Client: The target is the bacterial putative mRNA interferase YoeB: MYEIEFSKEAVKHVLLMRKSSPQLFKKLEKLLDELREHPYTGTGHPEQLRYLEGVWSRQLDKKNRIRYMVNETTVIVFIISAWGHYDDK

The starting antibody Fv is: VH: QVHLVQSGSELKKPGASVKVSCKASGYNFTNSRMKWVRQAPGQGLEWMGWIRTSNGKPAYAQGFTGRFVFSLDTSVDTAFLEISSLKTEDTGIYYCATNVRVRRSRRRRRSKLKTVWGRGTLVTVSS VL: QSVLTQPPSASGTPGQSVNISCSGSSSDFSLLTVYWYQQLPGTAPKLLIYRNNKRHSGVPDRFSGSKSDTSASLAISGLRSEDEADYYCATTELTSSNTLFGGGTKLTVL

Predicted structure:
Amino acid sequence: MYEIEFSKEAVKHVLLMRKSSPQLFKKLEKLLDELREHPYTGTGHPEQLRYLEGVWSRQLDKKNRIRYMVNETTVIVFIISAWGHYDDK
Amino acid sequence: QVHLVQSGSELKKPGASVKVSCKASGYNFTNSRMKWVRQAPGQGLEWMGWIRTSNGKPAYAQGFTGRFVFSLDTSVDTAFLEISSLKTEDTGIYYCATNVRVRRSRRRRRSKLKTVWGRGTLVTVSS
Amino acid sequence: QSVLTQPPSASGTPGQSVNISCSGSSSDFSLLTVYWYQQLPGTAPKLLIYRNNKRHSGVPDRFSGSKSDTSASLAISGLRSEDEADYYCATTELTSSNTLFGGGTKLTVL
Repeated sequence: MYEIEFSKEAVKHVLLMRKSSPQLFKKLEKLLDELREHPYTGTGHPEQLRYLEGVWSRQLDKKNRIRYMVNETTVIVFIISAWGHYDDK
Repeated sequence: QVHLVQSGSELKKPGASVKVSCKASGYNFTNSRMKWVRQAPGQGLEWMGWIRTSNGKPAYAQGFTGRFVFSLDTSVDTAFLEISSLKTEDTGIYYCATNVRVRRSRRRRRSKLKTVWGRGTLVTVSS
Repeated sequence: QSVLTQPPSASGTPGQSVNISCSGSSSDFSLLTVYWYQQLPGTAPKLLIYRNNKRHSGVPDRFSGSKSDTSASLAISGLRSEDEADYYCATTELTSSNTLFGGGTKLTVL
């Protein structure tokens, strides 16, 4: 089971999401539970980004994704961002 | 079976140093973090920080960035806490703790985290 | 900077219920998960509750946890003299693996 850490930016994104879009936040909670157990598989079409080595992405909806890194040495999933449009296209 | 075995009580004078050991057994030592927690007499639990056992890189909580040093000897699966220039306010019990991965059942292939604590090492600093 | 605030003491009589509160000072508390530890005199802390309301293995049903956006609570029903201990809430900070402890609550069973 992995521990989850958030960037400061990701904390801001998730707080806004919880306030403004409760249904989207529920979907995020389910993704986080999956990341704790199996960070490379599950819902939201997990994929490794082409131009950001070691960075993974999962879809929350048509406009929103989470981006994360998996450190197998420390057993941590680091959430980089959790809302909006990012450079990975 | 997962154990953290800590070294015995220490009695020191101000200005001395102490090194507390925490020997791990029953899990993969290099795939975790060793956490350190202080408890002064009659007081609450105080987070000191952790050391990443894979590379020996420590992270210290605010207030523990000076005289406190975390280290490892991976040949004997042991973590250490060293406190230099001891002060009377360093008196307390020092705990090591870690999270370990435990398989719940043979039918389930996923591991579960379990928190394991050492019994604590009493360090007494008195003039 | 986050702080978990607990009452310094609580008391009850055998058979009654007691609640121990834990309130967070920061806006991100709504995203945190809370653990509860029991510390019997002279012993290391033992995990009672994790993920806000899940009992750790071997913990009796009379221990339960709850959480809101601003606070958490440990409830102990059917109070027994062996429940006399110090109780700590704790969380893991979102941006690090650091543990944040509440100040602890000394429970006296009268």

Consultant: Every structure and binding effect discussed here is computed, not measured.

Client: Numbering sequentially along the binder's heavy chain (HC) and light chain (LC), the first candidate has HC V to R at position 102, LC D to E at position 28 and LC L to P at position 94. How does it fare?

Consultant: Predicted binding is about the same, so the start remains the incumbent, the design to beat. LC E28 turns a glancing contact with target V11 into a closer one. LC P94, like the leucine, lies against target F6 and V11 and keeps the backbone hydrogen bond with F6. HC position 102 has no stable contact either way, and a new salt bridge from LC R51 to target E37 brings no net gain.

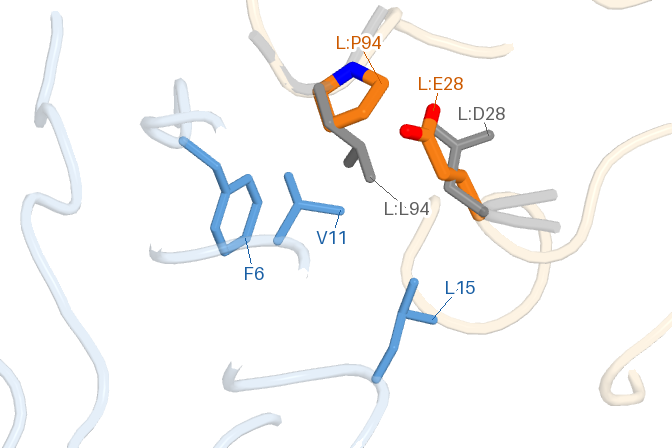
LC L to P at position 94 and D to E at position 28 beside target F6, V11 and L15, with old side chains gray, new ones orange and target residues blue. In every panel, a dashed line is a polar contact in that particular model; the text counts only contacts that most of the models share.

Client: What about HC R to P at position 101?

Consultant: It is predicted to impair binding. The arginine only grazes target M1, yet with proline the binder cannot be placed reliably. So faint a contact hardly explains that; proline may restrict the shape of CDR-H3.

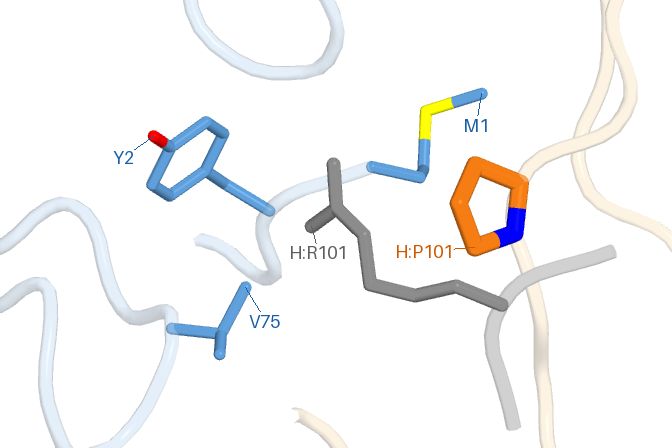
HC R to P at position 101, with target M1, Y2 and V75.

Client: And that proline together with HC R to E at position 52 and HC R to S at position 110?

Consultant: This is also a poorer predicted binder, with no dependable placement. In the incumbent, HC R52 rests on target T74 and HC R110 has no lasting contact. The proline alone could account for the setback.

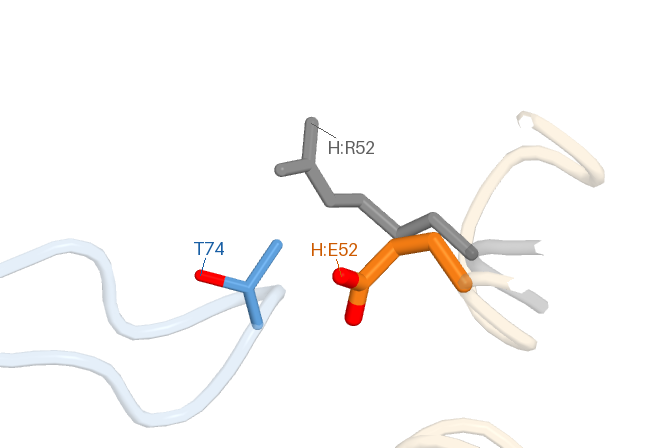
HC R to E at position 52, with target T74.

Client: Next are HC N to D at position 31 and HC N to T at position 55.

Consultant: The pair is predicted to improve binding and carries forward. Neither asparagine engages the target steadily, nor does HC D31 here. HC T55, in CDR-H2, settles against target T73 and hydrogen-bonds to its backbone, a job suited to threonine's methyl and hydroxyl groups. HC R33 also gains a hydrogen bond to the target V75 backbone, and HC W50 meets target I76. The threonine looks the likelier contributor, though it is not isolated.

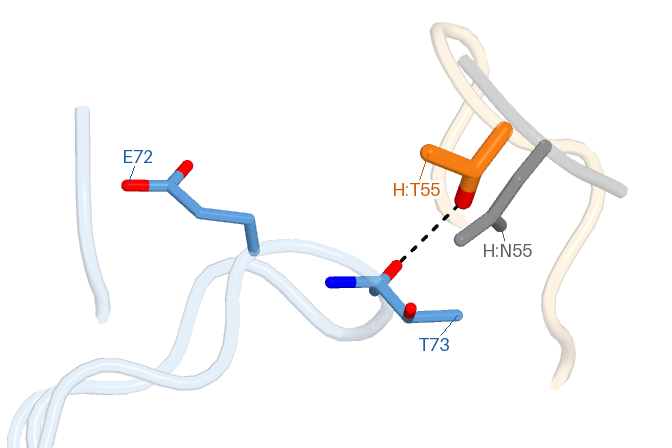
HC N to T at position 55 near target E72 and T73, with the old binder laid onto the new pose.

Client: What does LC T to P at position 95 do?

Consultant: It is predicted to bind far worse. The CDR-L3 threonine skims target E5 through K8 and V11; with proline, no reliable complex emerges. Proline removes a backbone NH and constrains the loop, possibly disturbing the neighboring bond between LC L94 and target F6.

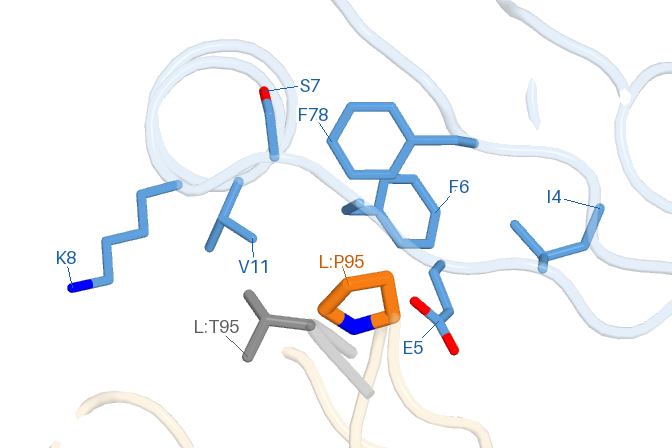
LC T to P at position 95, laid onto the incumbent's pose near target I4 through K8 and V11.

Client: How about HC R to E at position 52 with HC S to V at position 111?

Consultant: Predicted binding hardly changes, and the incumbent stays. HC E52 keeps the arginine's contact with target V75 but lacks its hydrogen bond to the M1 backbone. HC V111 brushes target E37, whereas the serine has no stable partner, and HC R33 loses a salt bridge with target E3.

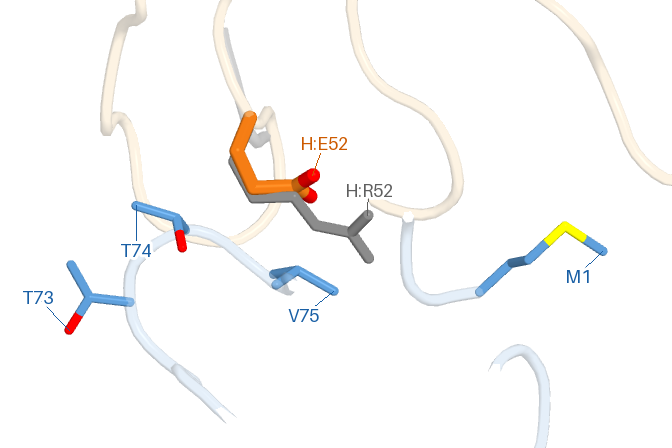
HC R to E at position 52, with target M1, T73, T74 and V75.

Client: Suppose the LC takes D to E at position 28, S to V at position 30 and L to I at position 31.

Consultant: That is a better predicted binder and the new incumbent. In CDR-L1, faint contacts give way to LC E28 lying against target V11 and LC V30 against R18. LC I31 retains target V14, L15 and F25 and adds R18. These side chains plausibly fit this largely nonpolar helical surface better, though no single substitution can be credited. Elsewhere, HC R52 gains a hydrogen bond to the target T74 backbone, HC R33 loses its bonds to T74 and V75, and LC R51 nears the similarly charged target R36.

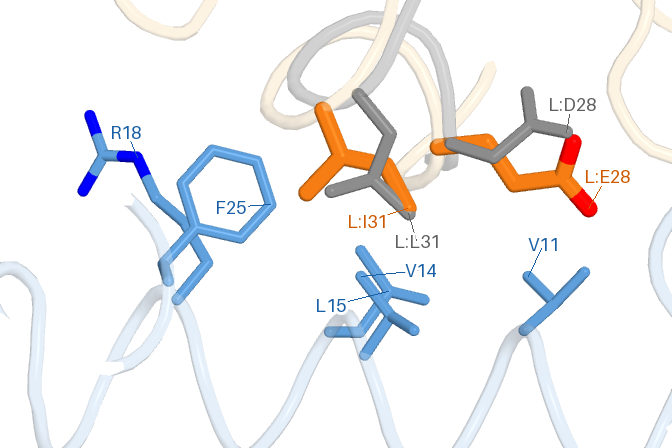
LC L to I at position 31 and D to E at position 28, with target V11, V14, L15, R18 and F25.

Client: What of HC R to E at position 52, HC R to P at position 101, LC T to E at position 33 and LC L to P at position 94?

Consultant: It is predicted to bind about as well, so nothing carries forward. HC E52 gives up hydrogen bonds to the target M1 and T74 backbone, while HC R33 regains those to T74 and V75. HC P101 forfeits the salt bridge that arginine now makes with target E37. LC position 33, previously unengaged, puts a negative charge near target E29, and LC P94 preserves the leucine's contacts. Gains and losses may cancel.

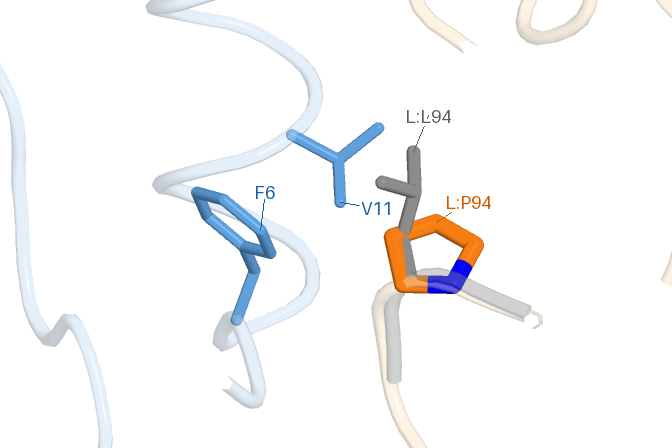
LC L to P at position 94, with target F6 and V11.

Client: Consider HC W to R at position 50, HC L to V at position 113, LC I to N at position 31 and LC S to G at position 97.

Consultant: That candidate is a far poorer predicted binder, and its placement is uncertain. In the incumbent, HC W50 covers target I76, HC L113 grazes M1, LC I31 sits on the helical patch and LC S97 hydrogen-bonds to target E5. Putting charged or polar groups on nonpolar surfaces probably hurts, but the effects cannot be separated.

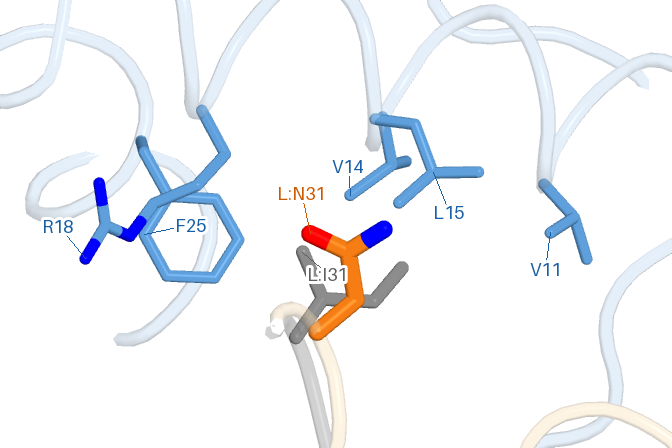
LC I to N at position 31, laid onto the incumbent's pose near target V11, V14, L15, R18 and F25.

Client: And HC R to K at position 33 with HC R to P at position 101?

Consultant: Together they are predicted to impair binding. HC K33 keeps the arginine's salt bridge with target E3, but HC P101 loses the one with E37. HC W50 also leaves target I76, and HC K57 leaves T73. Given its showing alone, proline is the likelier cause.

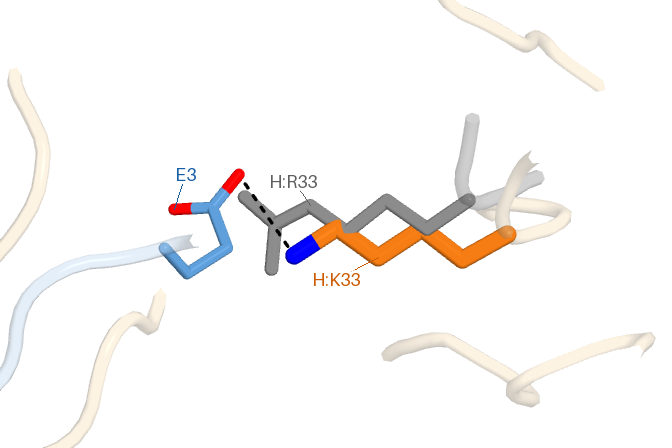
HC R to K at position 33, with target E3.

Client: Now take HC R to E at position 52, HC R to S at position 110, HC K to P at position 112 and LC T to E at position 33.

Consultant: This candidate is predicted to bind better and becomes the incumbent. HC E52 stays against target V75 without the arginine's hydrogen bonds, while HC R33 recovers its bonds to the T74 and V75 backbone. LC E33 again approaches the like charge of target E29. Those shifts also occur in the earlier tie containing both glutamates, and HC positions 110 and 112 have no stable contact before or after, so the contacts do not fully explain the gain.

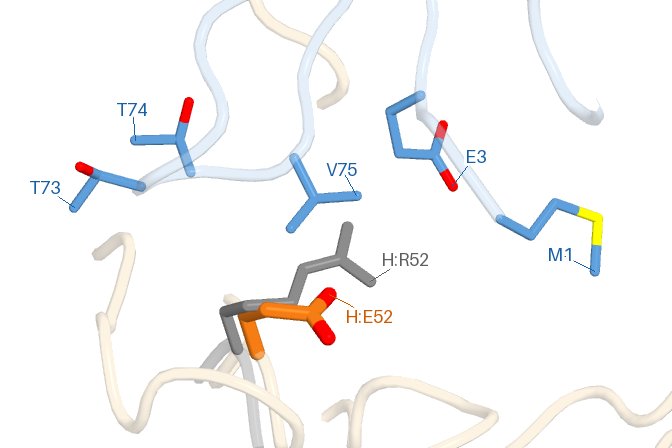
HC R to E at position 52, with target M1, E3, T73, T74 and V75.

Client: What happens with HC W to H at position 50, HC R to S at position 109, LC L to K at position 94 and LC T to L at position 95?

Consultant: They are predicted to impair binding severely, leaving no trustworthy pose. HC R109 has no lasting contact to lose, but histidine shrinks the ring over target I76, lysine brings charge to F6 and V11, and leucine adds bulk where LC T95 skims the target. Any of these could contribute.

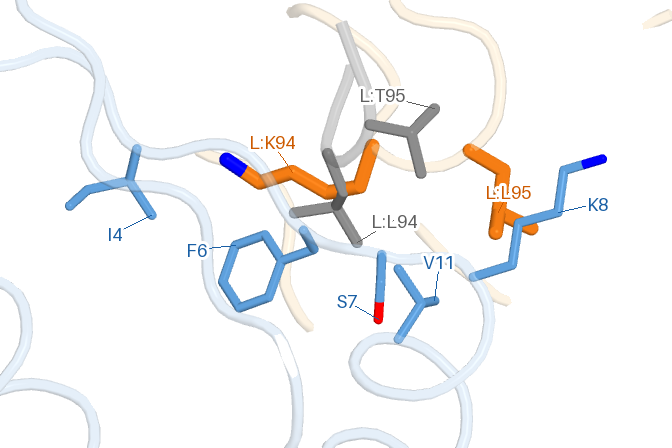
LC L to K at position 94 and T to L at position 95, with target I4, F6, S7, K8 and V11.

Client: How does LC T to Q at position 92 compare?

Consultant: Predicted binding is essentially level, and the incumbent stands. The longer glutamine reaches target E3 with a hydrogen bond that threonine lacks, while LC S97 trades close packing against target E5 for a backbone hydrogen bond. New polar bonds may only repay the cost of displacing water.

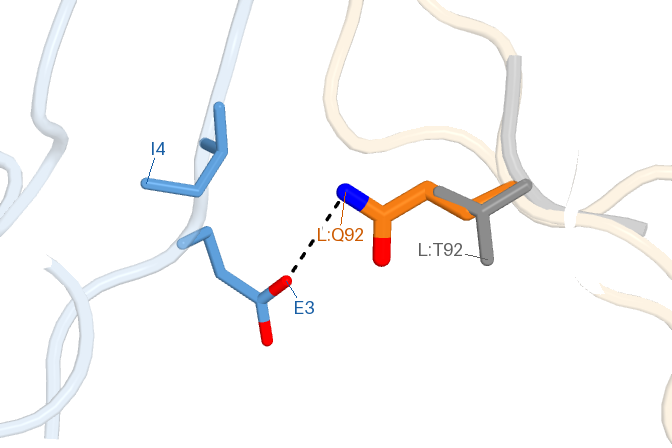
LC T to Q at position 92, with target E3 and I4.

Client: And HC S to H at position 54, HC R to Y at position 103 and LC V to T at position 30?

Consultant: The result is a poorer predicted binder. The light touches of HC S54 on target V75 and HC R103 on E37 vanish, and HC K57 leaves target T73. LC T30 only grazes target L15 and R18, where valine rests firmly on R18. Threonine's hydroxyl may suit that spot less than a methyl, though the blame could be shared.

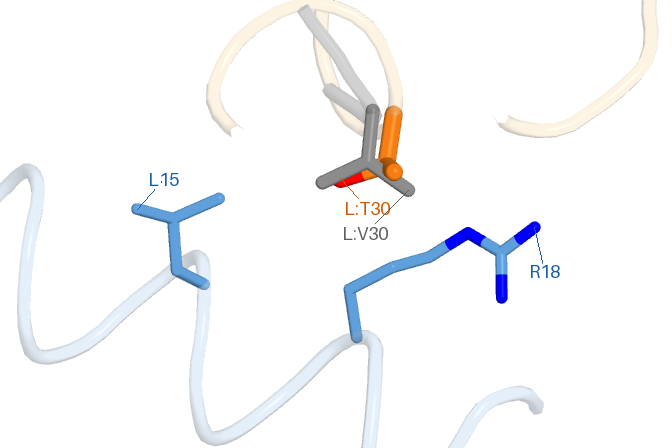
LC V to T at position 30, with target L15 and R18.

Client: What about HC R to K at position 33 by itself?

Consultant: It is predicted to improve binding and joins the incumbent. This CDR-H1 lysine, like the arginine, lies against target E3 and hydrogen-bonds to the T74 and V75 backbone. The additions are nearby: HC K35 forms a salt bridge with target E3, and HC W50 meets T74. The slimmer lysine may let its neighbors close in, at least in this background, since the earlier pairing with proline shows no such gains.

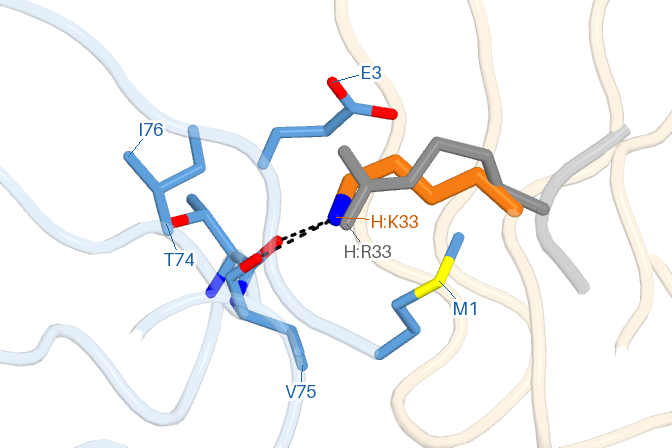
HC R to K at position 33, with target M1, E3, T74, V75 and I76.

Client: Next come HC D to Y at position 31, LC V to P at position 30, LC L to I at position 94 and LC S to R at position 96.

Consultant: This candidate is predicted to bind much worse. HC Y31 loses the backbone hydrogen bond that aspartate now makes with target M1, and HC W50 leaves T74. LC P30 contacts target L15 in place of R18. LC I94 preserves the leucine's contacts, while LC R96 brushes target E5 but no longer I4. Tyrosine and proline are plausible culprits, but neither is isolated.

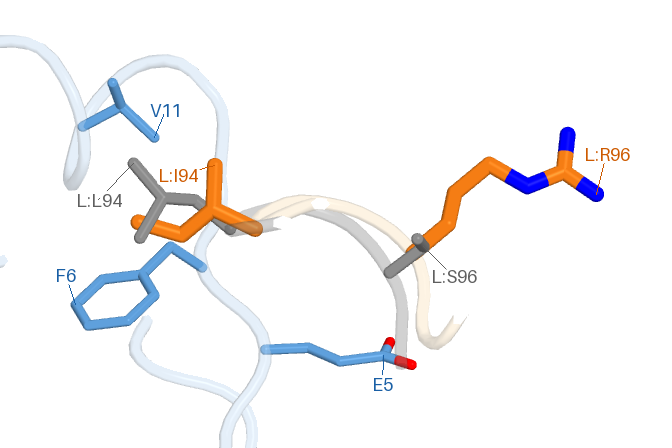
LC L to I at position 94 and S to R at position 96, with target E5, F6 and V11.

Client: Which design is best overall?

Consultant: The incumbent with HC K33, a far better predicted binder than the start. It also carries HC D31, E52, T55, S110 and P112, and LC E28, V30, I31 and E33: VH: QVHLVQSGSELKKPGASVKVSCKASGYNFTDSKMKWVRQAPGQGLEWMGWIETSTGKPAYAQGFTGRFVFSLDTSVDTAFLEISSLKTEDTGIYYCATNVRVRRSRRRRSSPLKTVWGRGTLVTVSS VL: QSVLTQPPSASGTPGQSVNISCSGSSSEFVILEVYWYQQLPGTAPKLLIYRNNKRHSGVPDRFSGSKSDTSASLAISGLRSEDEADYYCATTELTSSNTLFGGGTKLTVL

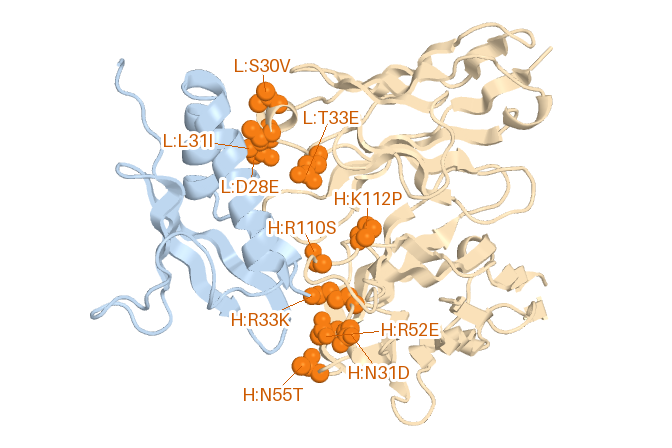
The whole final complex, with the target pale blue, the binder pale orange and side chains that differ from the start as orange spheres.

Client: So what does this target want from a binder?

Consultant: The predictions favor nonpolar side chains at LC positions 30 and 31 against target V14, L15, R18 and F25, with LC E28 reaching V11. At LC position 94, leucine, proline and isoleucine all keep the contacts with target F6 and V11, including the backbone bond, while LC S97 hydrogen-bonds to E5.

On the HC, they favor lysines at positions 33 and 35 near target E3, tryptophan at position 50 over T74 and I76, and threonine at position 55, with HC K33 and T55 bonding to the target backbone from T73 to V75. Salt bridges complete the modelled interface: HC R101 with target E37, LC R51 with target D33 and LC D69 with target R18.

They disfavor proline at LC position 95 and, in most backgrounds, at HC position 101. Less certainly, because those substitutions come in groups, they discourage polar or charged replacements at HC position 50 and LC positions 30, 31 and 94.